# Designing an antibody Fv against L-ribulose-5-phosphate 3-epimerase

The target is L-ribulose-5-phosphate 3-epimerase from Caudoviricetes: MEIKEFIFINKSKINARLENALNSLDFHYNVNDVYKINKSHFRTIRNVGNYTIDLFFKLREEMPKEKTDSVVDYVVNQFKERSKRGIEKYGTTLQENNTDDFLQHFKEELMDAILYIQKLQSMKK

The starting Fv, with each chain numbered sequentially, is: VH: QVQLVQSGAEVKKPGASVKVSCKASGYTFTEYILNWVRQAPGQGLEWMGLIAPDLGKTNYAQKLQGRVTMTTDTSTSTAYMELRSLRSDDTAVYYCAREDDLGFFDYWGQGTLVTVSS VL: DIQMTQSPSSLSASVGDRVTITCKASQNIYSYVGWYQQKPGKAPKRLIYSASTLSSGVPSRFSGSGSGTEFTLTISNLQPEDFATYYCQQIHSYPWTFGQGTKLEIK

Predicted starting complex, target first:
């Protein structure tokens, strides 16, 4: 969950001190996922004491556990399987592959997805 | 068994610097924040600052800003506090202390006496 | 800065007595208070955290109470090993601050 989303959801419970602290973490640590924030991140902010830190972690713990969408889980697993097969077949990860045109590759995948949707729509009776 | 073992006593002249070490054992060094606290003879406790070993980031008491540097060596699980431009009123016992998960100081080093005299 | 004011500065008591040490904060600090015992030549030892929670290994004759701005440390059935200096500490907001200490002496 992104910091901006967390602030929006908790706007009525969060004070200006915590909001400002969270926004400054994005600038200083390039941390945008609230679940990767730890206590040490806040320790660098001079006007943030344990009250404000504890407020953040209380609000994070009170967030509804993410209800997993089975469709989303299926797609996430498909991405993991594609990465695994790519490593097995080509011996490289996406991060290490600097020879592919990833923008063009992504465009082609989107075009394929649109074609599949069009075919499915044409099959409705 | 968490243990914080500090370097030995030091005698310094005004204008010099001192660097006190605090070697940690019995826990994962990078998971806990370390604080430095000093105590002048016959006096109370004064917070000097802290260091987060995982980030190498510090927060110093405003009174000491510009004279103090806190560092860590994660490969040896050791924290350091350097105080520069020493004055006679810097004579004190210097302690390192570990924060628990709630922020209270659960373990303290044995203390390092630093005496500043001409 | 949050000022922590302890009272009394010192007191004398006998073995078996009940003593109370008070710490007053200059603003609401909820329960962000710890209590420490220090014997001469030794590092402080934590007795109480979060105003009232007893640290592991600390005898039950020690207790803490209070919230907001006023906090107390109570020692019942005072023992010879309890003669020491006691400090309160706030960790609500930077800088962390301590009370000036209360020296407990044997009568």
């Amino acid at each position: 969950m992104e910091i901006k989303e967390f602030i929006f959801i908790n706007k009525s419970k969060i004070n200006a001190r915590l909001e400002n602290a969270l926004n400054s973490l994005d600038f200083h640590y390039n941390v945008n996922d609230v679940y990767k924030i730890n206590k040490s991140h806040f320790r660098t902010i001079r006007n943030v004491g344990n009250y404000t830190i504890d407020l953040f972690f209380k609000l994070r713990e009170e967030m509804p556990k993410e209800k997993t969408d089975s469709v989303v889980d299926y797609v996430v697993n498909q991405f993991k399987e594609r990465s695994k097969r790519g490593i097995e077949k080509y011996g490289t990860t996406l991060q290490e592959n600097n020879t592919d045109d990833f923008l063009q590759h992504f465009k082609e995948e989107l075009m394929d997805a649109i074609l599949y949707i069009q075919k499915l729509q044409s099959m409705k009776k | 068994q968490v243990q914080l073992v500090q370097s030995g006593a030091e005698v310094k002249k005004p204008g010099a610097s001192v660097k006190v070490s605090c070697k940690a054992s019995g826990y994962t060094f990078t998971e806990y924040i370390l604080n430095w606290v000093r105590q002048a003879p016959g006096q109370g406790l004064e917070w000097m600052g802290l260091i987060a070993p995982d980030l190498g980031k510090t927060n110093y008491a405003q009174k000491l800003q510009g004279r103090v540097t806190m560092t860590t060596d994660t490969s040896t699980s050791t924290a350091y506090m350097e105080l520069r431009s020493l004055r006679s009123d810097d004579t004190a016992v210097y302690y390192c202390a570990r924060e628990d998960d709630l922020g209270f100081f659960d373990y303290w080093g044995q203390g390092t006496l630093v005496t500043v005299s001409s | 800065d949050i000022q922590m004011t302890q009272s009394p500065s010192s007191l004398s008591a006998s073995v078996g007595d009940r003593v109370t040490i008070t710490c007053k904060a200059s603003q609401n600090i909820y329960s962000y208070v710890g209590w420490y015992q220090q014997k001469p030549g030794k590092a402080p030892k934590r007795l109480i955290y979060s105003a009232s929670t007893l640290s592991s290994g600390v005898p039950s004759r020690f207790s803490g109470s209070g919230s907001g701005t006023e906090f107390t440390l109570t020692i019942s059935n005072l023992q010879p090993e309890d003669f020491a200096t006691y400090y309160c500490q706030q960790i609500h907001s930077y800088p962390w601050t301590f009370g000036q200490g209360t020296k407990l002496e044997i009568k």

All structures and binding effects described here are computed predictions, and none has been measured.

## 1. Heavy-chain Leu55 and light-chain Ile91

With methionine in place of heavy-chain Leu55 and threonine in place of light-chain Ile91, predicted affinity for the target falls. In the starting design, Leu55 in CDR-H2 rests against target Ser40 and His41, while the backbone of Ile91 in CDR-L3 hydrogen-bonds to target Asn50. The variant yields no reliable bound structure, and neither replacement can be blamed individually. The starting design remains the incumbent, the best design so far.

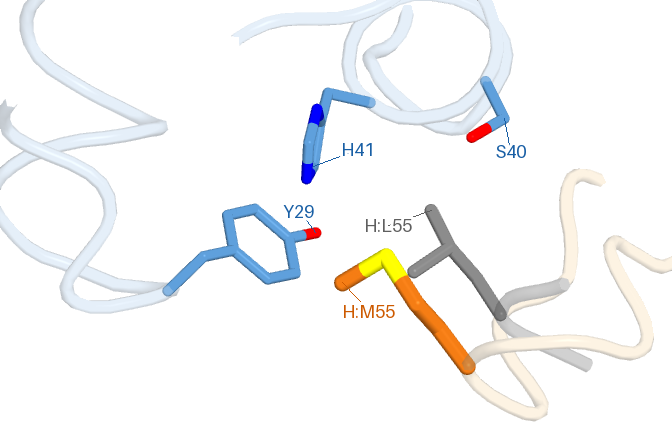
Methionine (orange) in place of heavy-chain Leu55 (gray), with target Tyr29, Ser40 and His41 (blue). Only one of the repeated predictions is pictured each time, with dashes for its possible hydrogen bonds; only those that persist from model to model count as bonds in the text.

## 2. Light-chain His92

Glutamine in place of light-chain His92 helps predicted binding. The CDR-L3 histidine lies against target Tyr51 and bonds, backbone to backbone, with target Asn50 and Tyr51. Glutamine keeps the Asn50 bond and reaches the Tyr51 backbone with its side chain, suggesting that a flexible amide suits this exposed main chain. Nearby, light-chain Tyr32 gains a hydrogen bond to the target Asn50 backbone. This variant becomes the incumbent.

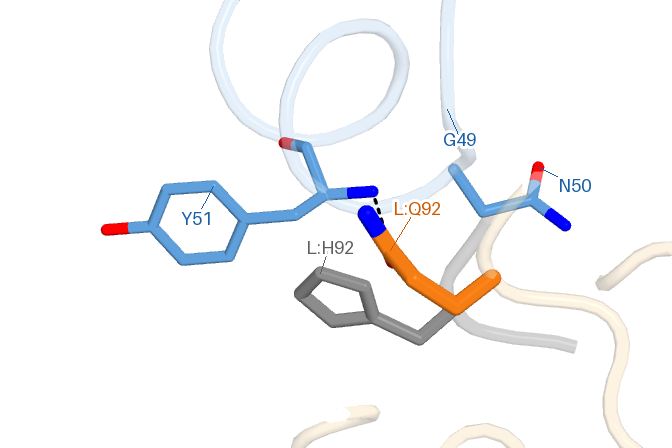
Glutamine in place of light-chain His92, with target Gly49, Asn50 and Tyr51.

## 3. Heavy-chain Glu99

With aspartate in place of heavy-chain Glu99, the modelled complex stays about as strong as before. The CDR-H3 glutamate both packs against target Arg43 and forms a salt bridge with it. The shorter aspartate gives up the packing but keeps the bridge, so charge may matter more here than length. The incumbent retains glutamate.

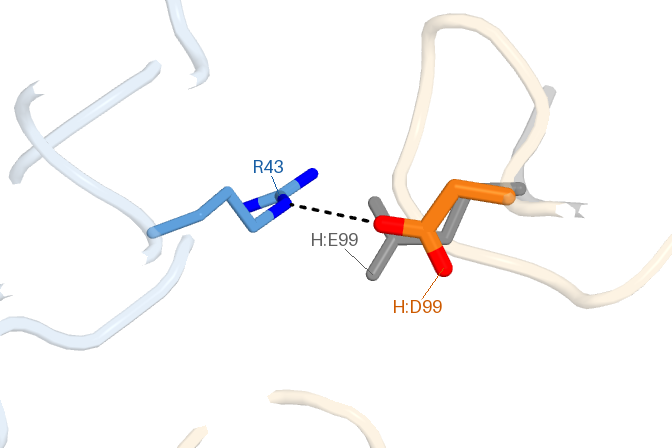
Aspartate in place of heavy-chain Glu99, with target Arg43.

## 4. Heavy-chain Ile33

The variant with proline in place of heavy-chain Ile33 is predicted to perform far worse against the target than the incumbent. The CDR-H1 isoleucine supports the side chain of target Arg43, and the proline variant cannot be placed reliably on the target. Proline restricts the backbone and lacks an amide hydrogen, so it may distort this support.

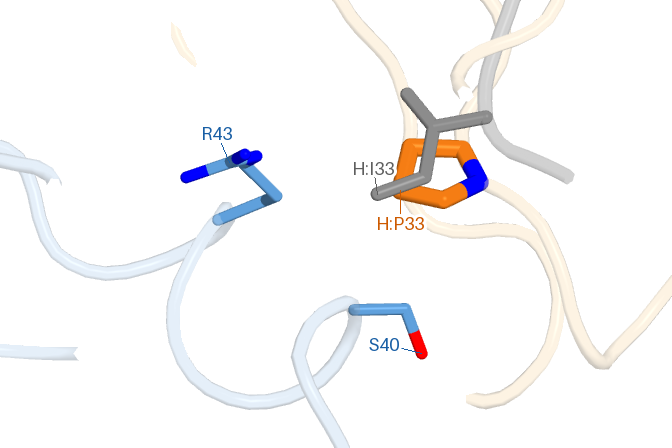
Proline in place of heavy-chain Ile33, with target Ser40 and Arg43.

## 5. Heavy-chain Leu55

With threonine in place of heavy-chain Leu55, computed affinity falls sharply. No dependable structure emerges to show what becomes of leucine's contacts with target Ser40 and His41. Threonine is shorter, more polar and branched nearer the backbone, and it probably cannot cover this helical surface as leucine does.

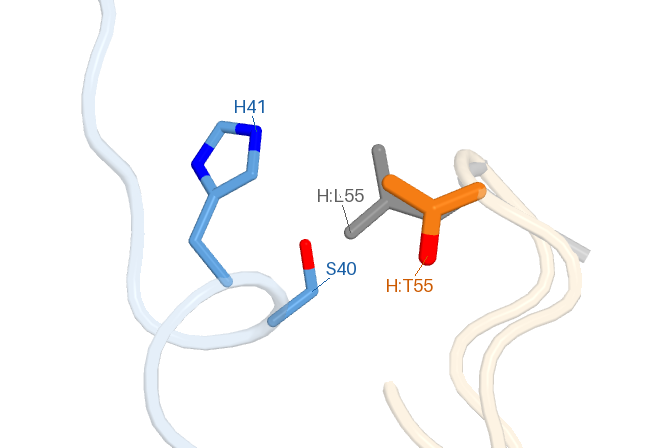
Threonine in place of heavy-chain Leu55, with target Ser40 and His41.

## 6. Heavy-chain Asn59

Alanine in place of heavy-chain Asn59 hurts predicted binding. The CDR-H2 asparagine hydrogen-bonds to target Arg46 and to the backbone of target Arg43, whereas alanine makes no lasting contact. Heavy-chain Leu50 and Glu99 also stop packing against Arg43, which suggests that the amide helps hold this part of the target in position.

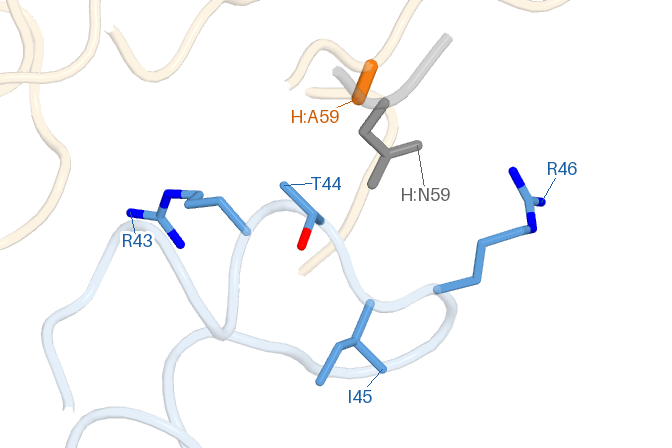
Alanine in place of heavy-chain Asn59, with target Arg43, Thr44, Ile45 and Arg46.

## 7. Heavy-chain Ile33

Owing to alanine in place of heavy-chain Ile33, the modelled complex weakens. Alanine still touches target Arg43, but its neighbours rearrange. Heavy-chain Asp54 moves its hydrogen bond from target Ser40 to His41, and heavy-chain Asn59 releases the Arg43 backbone. Taken with the proline result, this suggests that isoleucine's bulk and shape help seat the target helix.

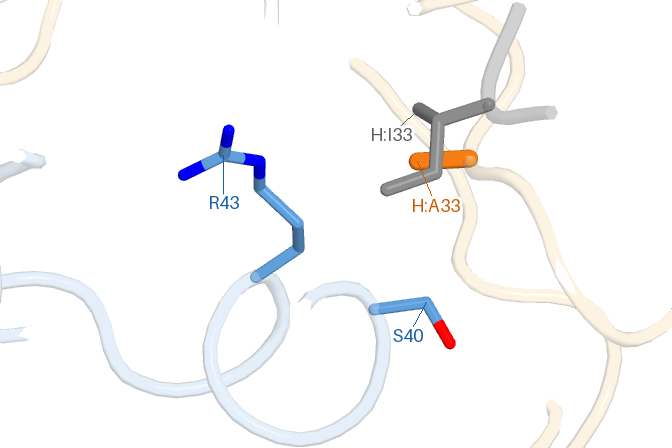
Alanine in place of heavy-chain Ile33, with target Ser40 and Arg43.

## 8. Light-chain Ile91

The variant with tryptophan in place of light-chain Ile91 is predicted to perform worse than the incumbent. The backbone bond to target Asn50 survives, and the indole adds packing against that residue. However, light-chain Tyr32 loses its bond to the Asn50 backbone, and heavy-chain Asn59 and light-chain Tyr94 part from target Arg46. The large ring may cost more in displaced neighbours than it adds in contact.

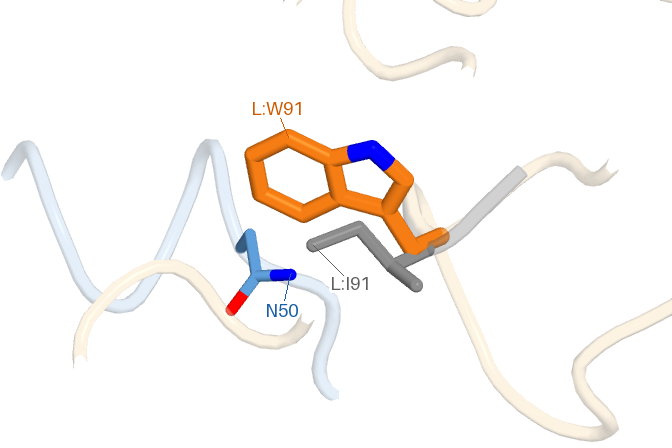
Tryptophan in place of light-chain Ile91, with target Asn50.

## 9. Heavy-chain Gly103

With aspartate in place of heavy-chain Gly103, predicted affinity falls. The CDR-H3 glycine only grazes target Lys39 and Arg43, while aspartate forms salt bridges with them. Yet the new carboxylate also approaches the like charge of target Asp54, and heavy-chain Glu99 loses its packing against Arg43. Repulsion and the cost of stripping water from a charge plausibly outweigh the new bridges.

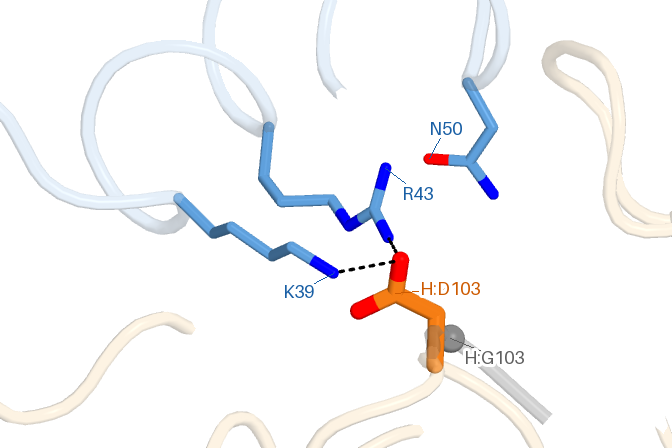
Aspartate in place of heavy-chain Gly103, with target Lys39, Arg43 and Asn50.

## 10. Light-chain Tyr32 and Ile91

Phenylalanine in place of light-chain Tyr32, together with threonine in place of light-chain Ile91, greatly hurts predicted binding. Tyr32 in CDR-L1 lies against target Asn50, Tyr51 and Asp54, and hydrogen-bonds to Asp54 and the Asn50 backbone. Phenylalanine lacks the hydroxyl for such bonds, which could explain the loss. However, the variant has no trustworthy bound structure, and threonine, at a position whose backbone also binds Asn50, may share the responsibility.

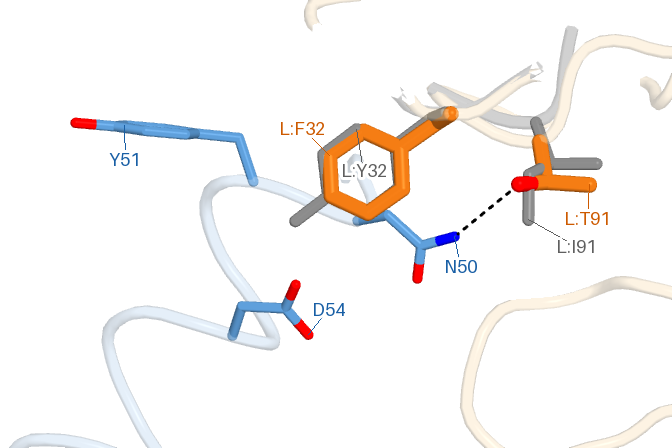
Phenylalanine and threonine in place of light-chain Tyr32 and Ile91, with target Asn50, Tyr51 and Asp54.

## 11. Light-chain Tyr32 and Ser93

Owing to leucine in place of light-chain Tyr32 and glutamine in place of light-chain Ser93, the computed complex weakens severely. Its geometry is too uncertain for contacts to be assigned. Ser93 only brushes target Gly49, so removing the well-connected tyrosine ring and hydroxyl is the likelier cause, although neither replacement is tested alone.

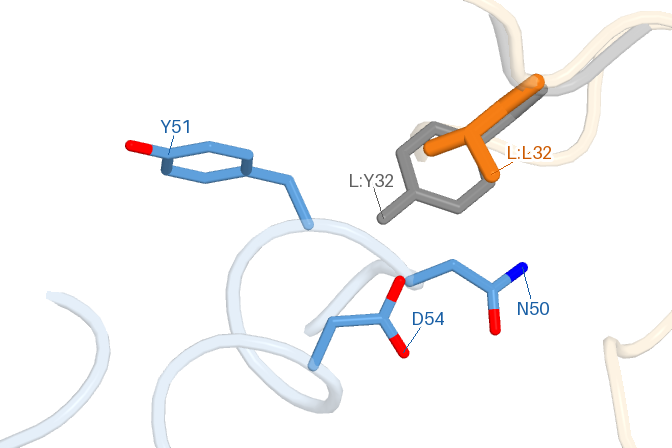
Leucine in place of light-chain Tyr32, with target Asn50, Tyr51 and Asp54.

## 12. Light-chain Gln92

The variant with serine in place of light-chain Gln92 is expected to bind the target less well than the incumbent. Serine preserves the main-chain bond with target Asn50 but loses glutamine's bond to the target Tyr51 backbone. Although polar, its side chain is probably too short to span the gap.

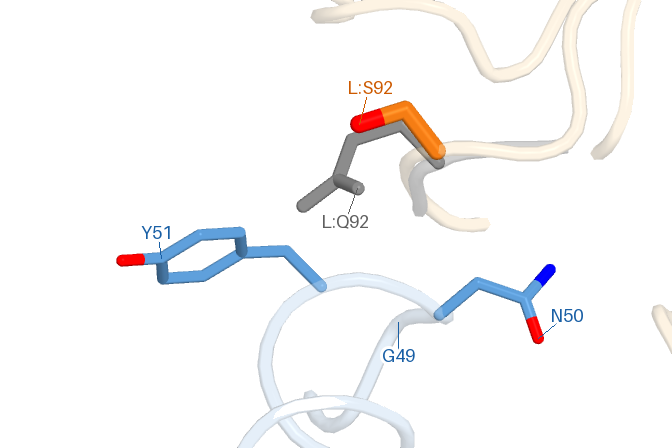
Serine in place of light-chain Gln92, with target Gly49, Asn50 and Tyr51.

## 13. Light-chain Gln92

With phenylalanine in place of light-chain Gln92, predicted affinity drops. The main-chain bond with target Asn50 persists, and the ring rests on target Tyr51, as histidine's does in the starting design. Histidine, serine and phenylalanine all lack glutamine's side-chain bond to the Tyr51 backbone, making that bond a likely source of its advantage. Glutamine stays.

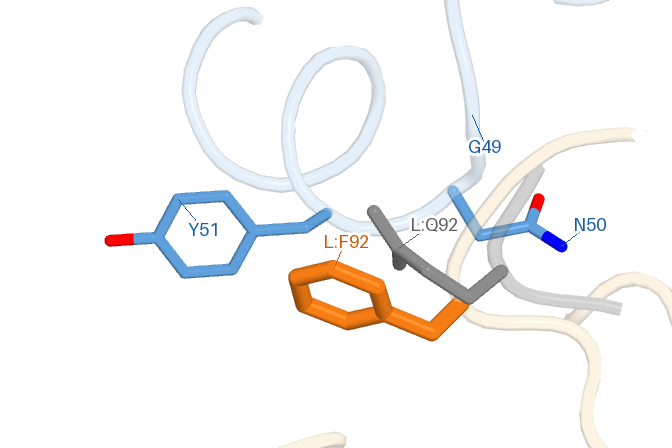
Phenylalanine in place of light-chain Gln92, with target Gly49, Asn50 and Tyr51.

## 14. Heavy-chain Asn59

Aspartate in place of heavy-chain Asn59 badly hurts predicted binding, leaving no credible bound arrangement. An acid might seem a good partner for target Arg46, but aspartate cannot donate a hydrogen bond to a backbone carbonyl such as that of target Arg43. Alanine merely removes the donor, whereas aspartate may also point a negative charge at that oxygen, which would account for the larger penalty.

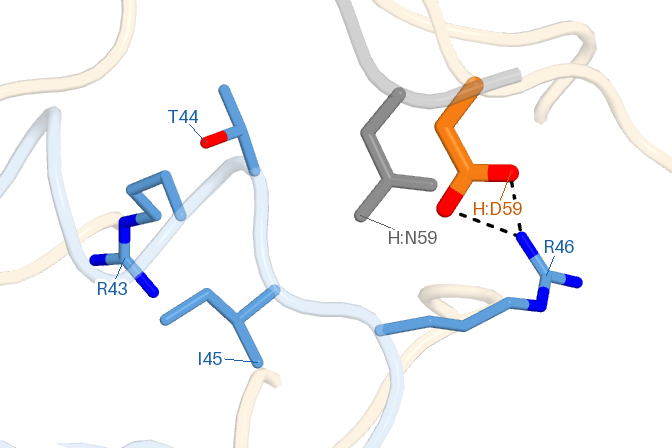
Aspartate in place of heavy-chain Asn59, with target Arg43, Thr44, Ile45 and Arg46.

## 15. Heavy-chain Thr58

Owing to glycine in place of heavy-chain Thr58, the modelled complex strengthens. Either residue makes only marginal contact with target Thr44, so direct contacts do not explain the gain. Elsewhere, heavy-chain Leu55 now meets target Tyr29 and the backbone of heavy-chain Asp100 bonds to target Lys39, while heavy-chain Asn59 and Tyr60 and light-chain Tyr94 release target Arg46. Glycine's flexibility may let CDR-H2 settle differently. This variant, which also carries light-chain Gln92, becomes the incumbent.

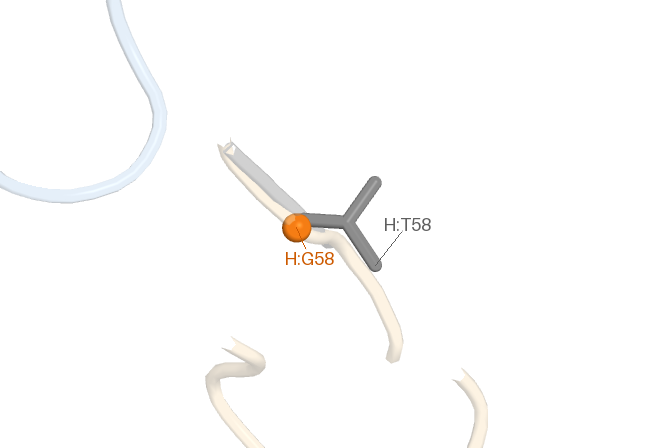
Glycine in place of heavy-chain Thr58, with no target residue near enough to be drawn.

## 16. Light-chain Ile91

The variant with phenylalanine in place of light-chain Ile91 is predicted to perform worse than the incumbent. The backbone bond to target Asn50 is unchanged, and the contacts offer no explanation. Since tryptophan is also unfavorable, this position may accommodate aromatic rings poorly.

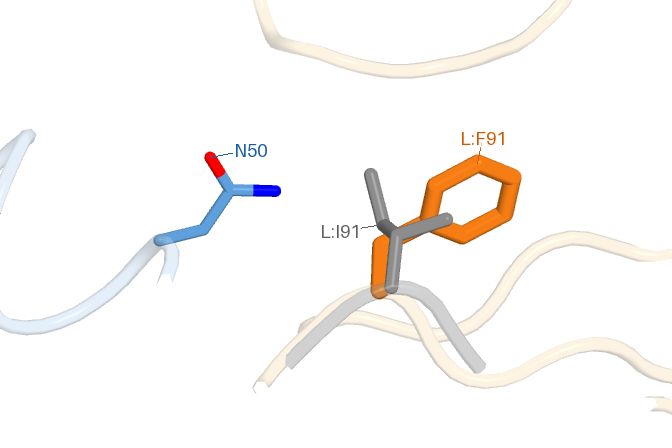
Phenylalanine in place of light-chain Ile91, with target Asn50.

## 17. Light-chain Tyr94 and Trp96

With glutamine in place of light-chain Tyr94 and tyrosine in place of light-chain Trp96, predicted affinity rises. In the incumbent, these CDR-L3 rings lie against target Arg43, and Tyr94 also bonds to its backbone. Gln94 preserves that bond, Tyr96 exchanges packing for a hydrogen bond to the arginine, and light-chain Gln92 gains contact with target Gly49. Smaller, more polar side chains may suit the surroundings of Arg43, though the credit belongs to the pair. Both replacements are kept.

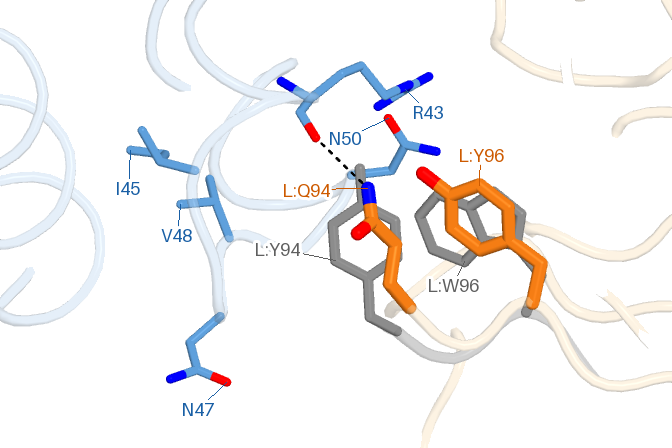
Glutamine and tyrosine in place of light-chain Tyr94 and Trp96, with target Arg43, Ile45, Asn47, Val48 and Asn50.

## The resulting design and the target's preferences

Variant 17 is the best design overall, and its sequence is: VH: QVQLVQSGAEVKKPGASVKVSCKASGYTFTEYILNWVRQAPGQGLEWMGLIAPDLGKGNYAQKLQGRVTMTTDTSTSTAYMELRSLRSDDTAVYYCAREDDLGFFDYWGQGTLVTVSS VL: DIQMTQSPSSLSASVGDRVTITCKASQNIYSYVGWYQQKPGKAPKRLIYSASTLSSGVPSRFSGSGSGTEFTLTISNLQPEDFATYYCQQIQSQPYTFGQGTKLEIK

It differs from the start at heavy-chain Gly58 and light-chain Gln92, Gln94 and Tyr96. Its predicted binding is far better, and its interface is modelled with confidence.

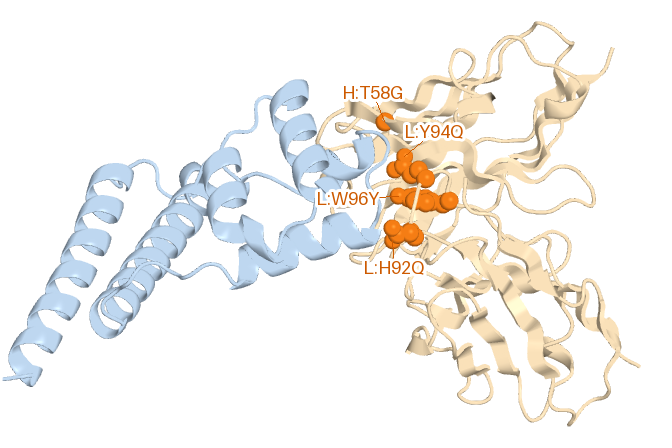
The final complex, with the target in pale blue, the binder in pale orange and side chains that differ from the start as orange spheres.

The predictions favor a binder that surrounds target Arg43 with complementary chemistry. Heavy-chain Ile33 and Leu50 supply aliphatic packing, and heavy-chain position 99 supplies an acid, either glutamate or aspartate. The neutral amides of heavy-chain Asn59 and light-chain Gln94 bind the arginine's backbone, while light-chain Tyr96 bonds to its side chain. Alongside, heavy-chain Asp54 bonds to target Asn38 and Ser40, and leucine is preferred at heavy-chain position 55, where it covers target Tyr29, Ser40 and His41. Glycine is favored over threonine at heavy-chain position 58, probably through an indirect effect.

Around target Asn50, Tyr51 and Asp54, the predictions favor well-placed hydrogen bonds from the light chain. These come from tyrosine at position 32, the backbone of isoleucine at 91, and a glutamine at 92 that is long enough to reach the target's main chain.

They disfavor proline or alanine at heavy-chain position 33, threonine at 55, alanine or aspartate at 59, and aspartate at 103. In the light chain, they disfavor aromatic residues at 91 or 92, serine at 92, and the paired replacements that remove Tyr32 or introduce Thr91. On this surface, extra packing or a new salt bridge does not by itself improve predicted binding, and hydrogen bonds to the backbone of target Arg43, Asn50 and Tyr51 appear especially worth preserving.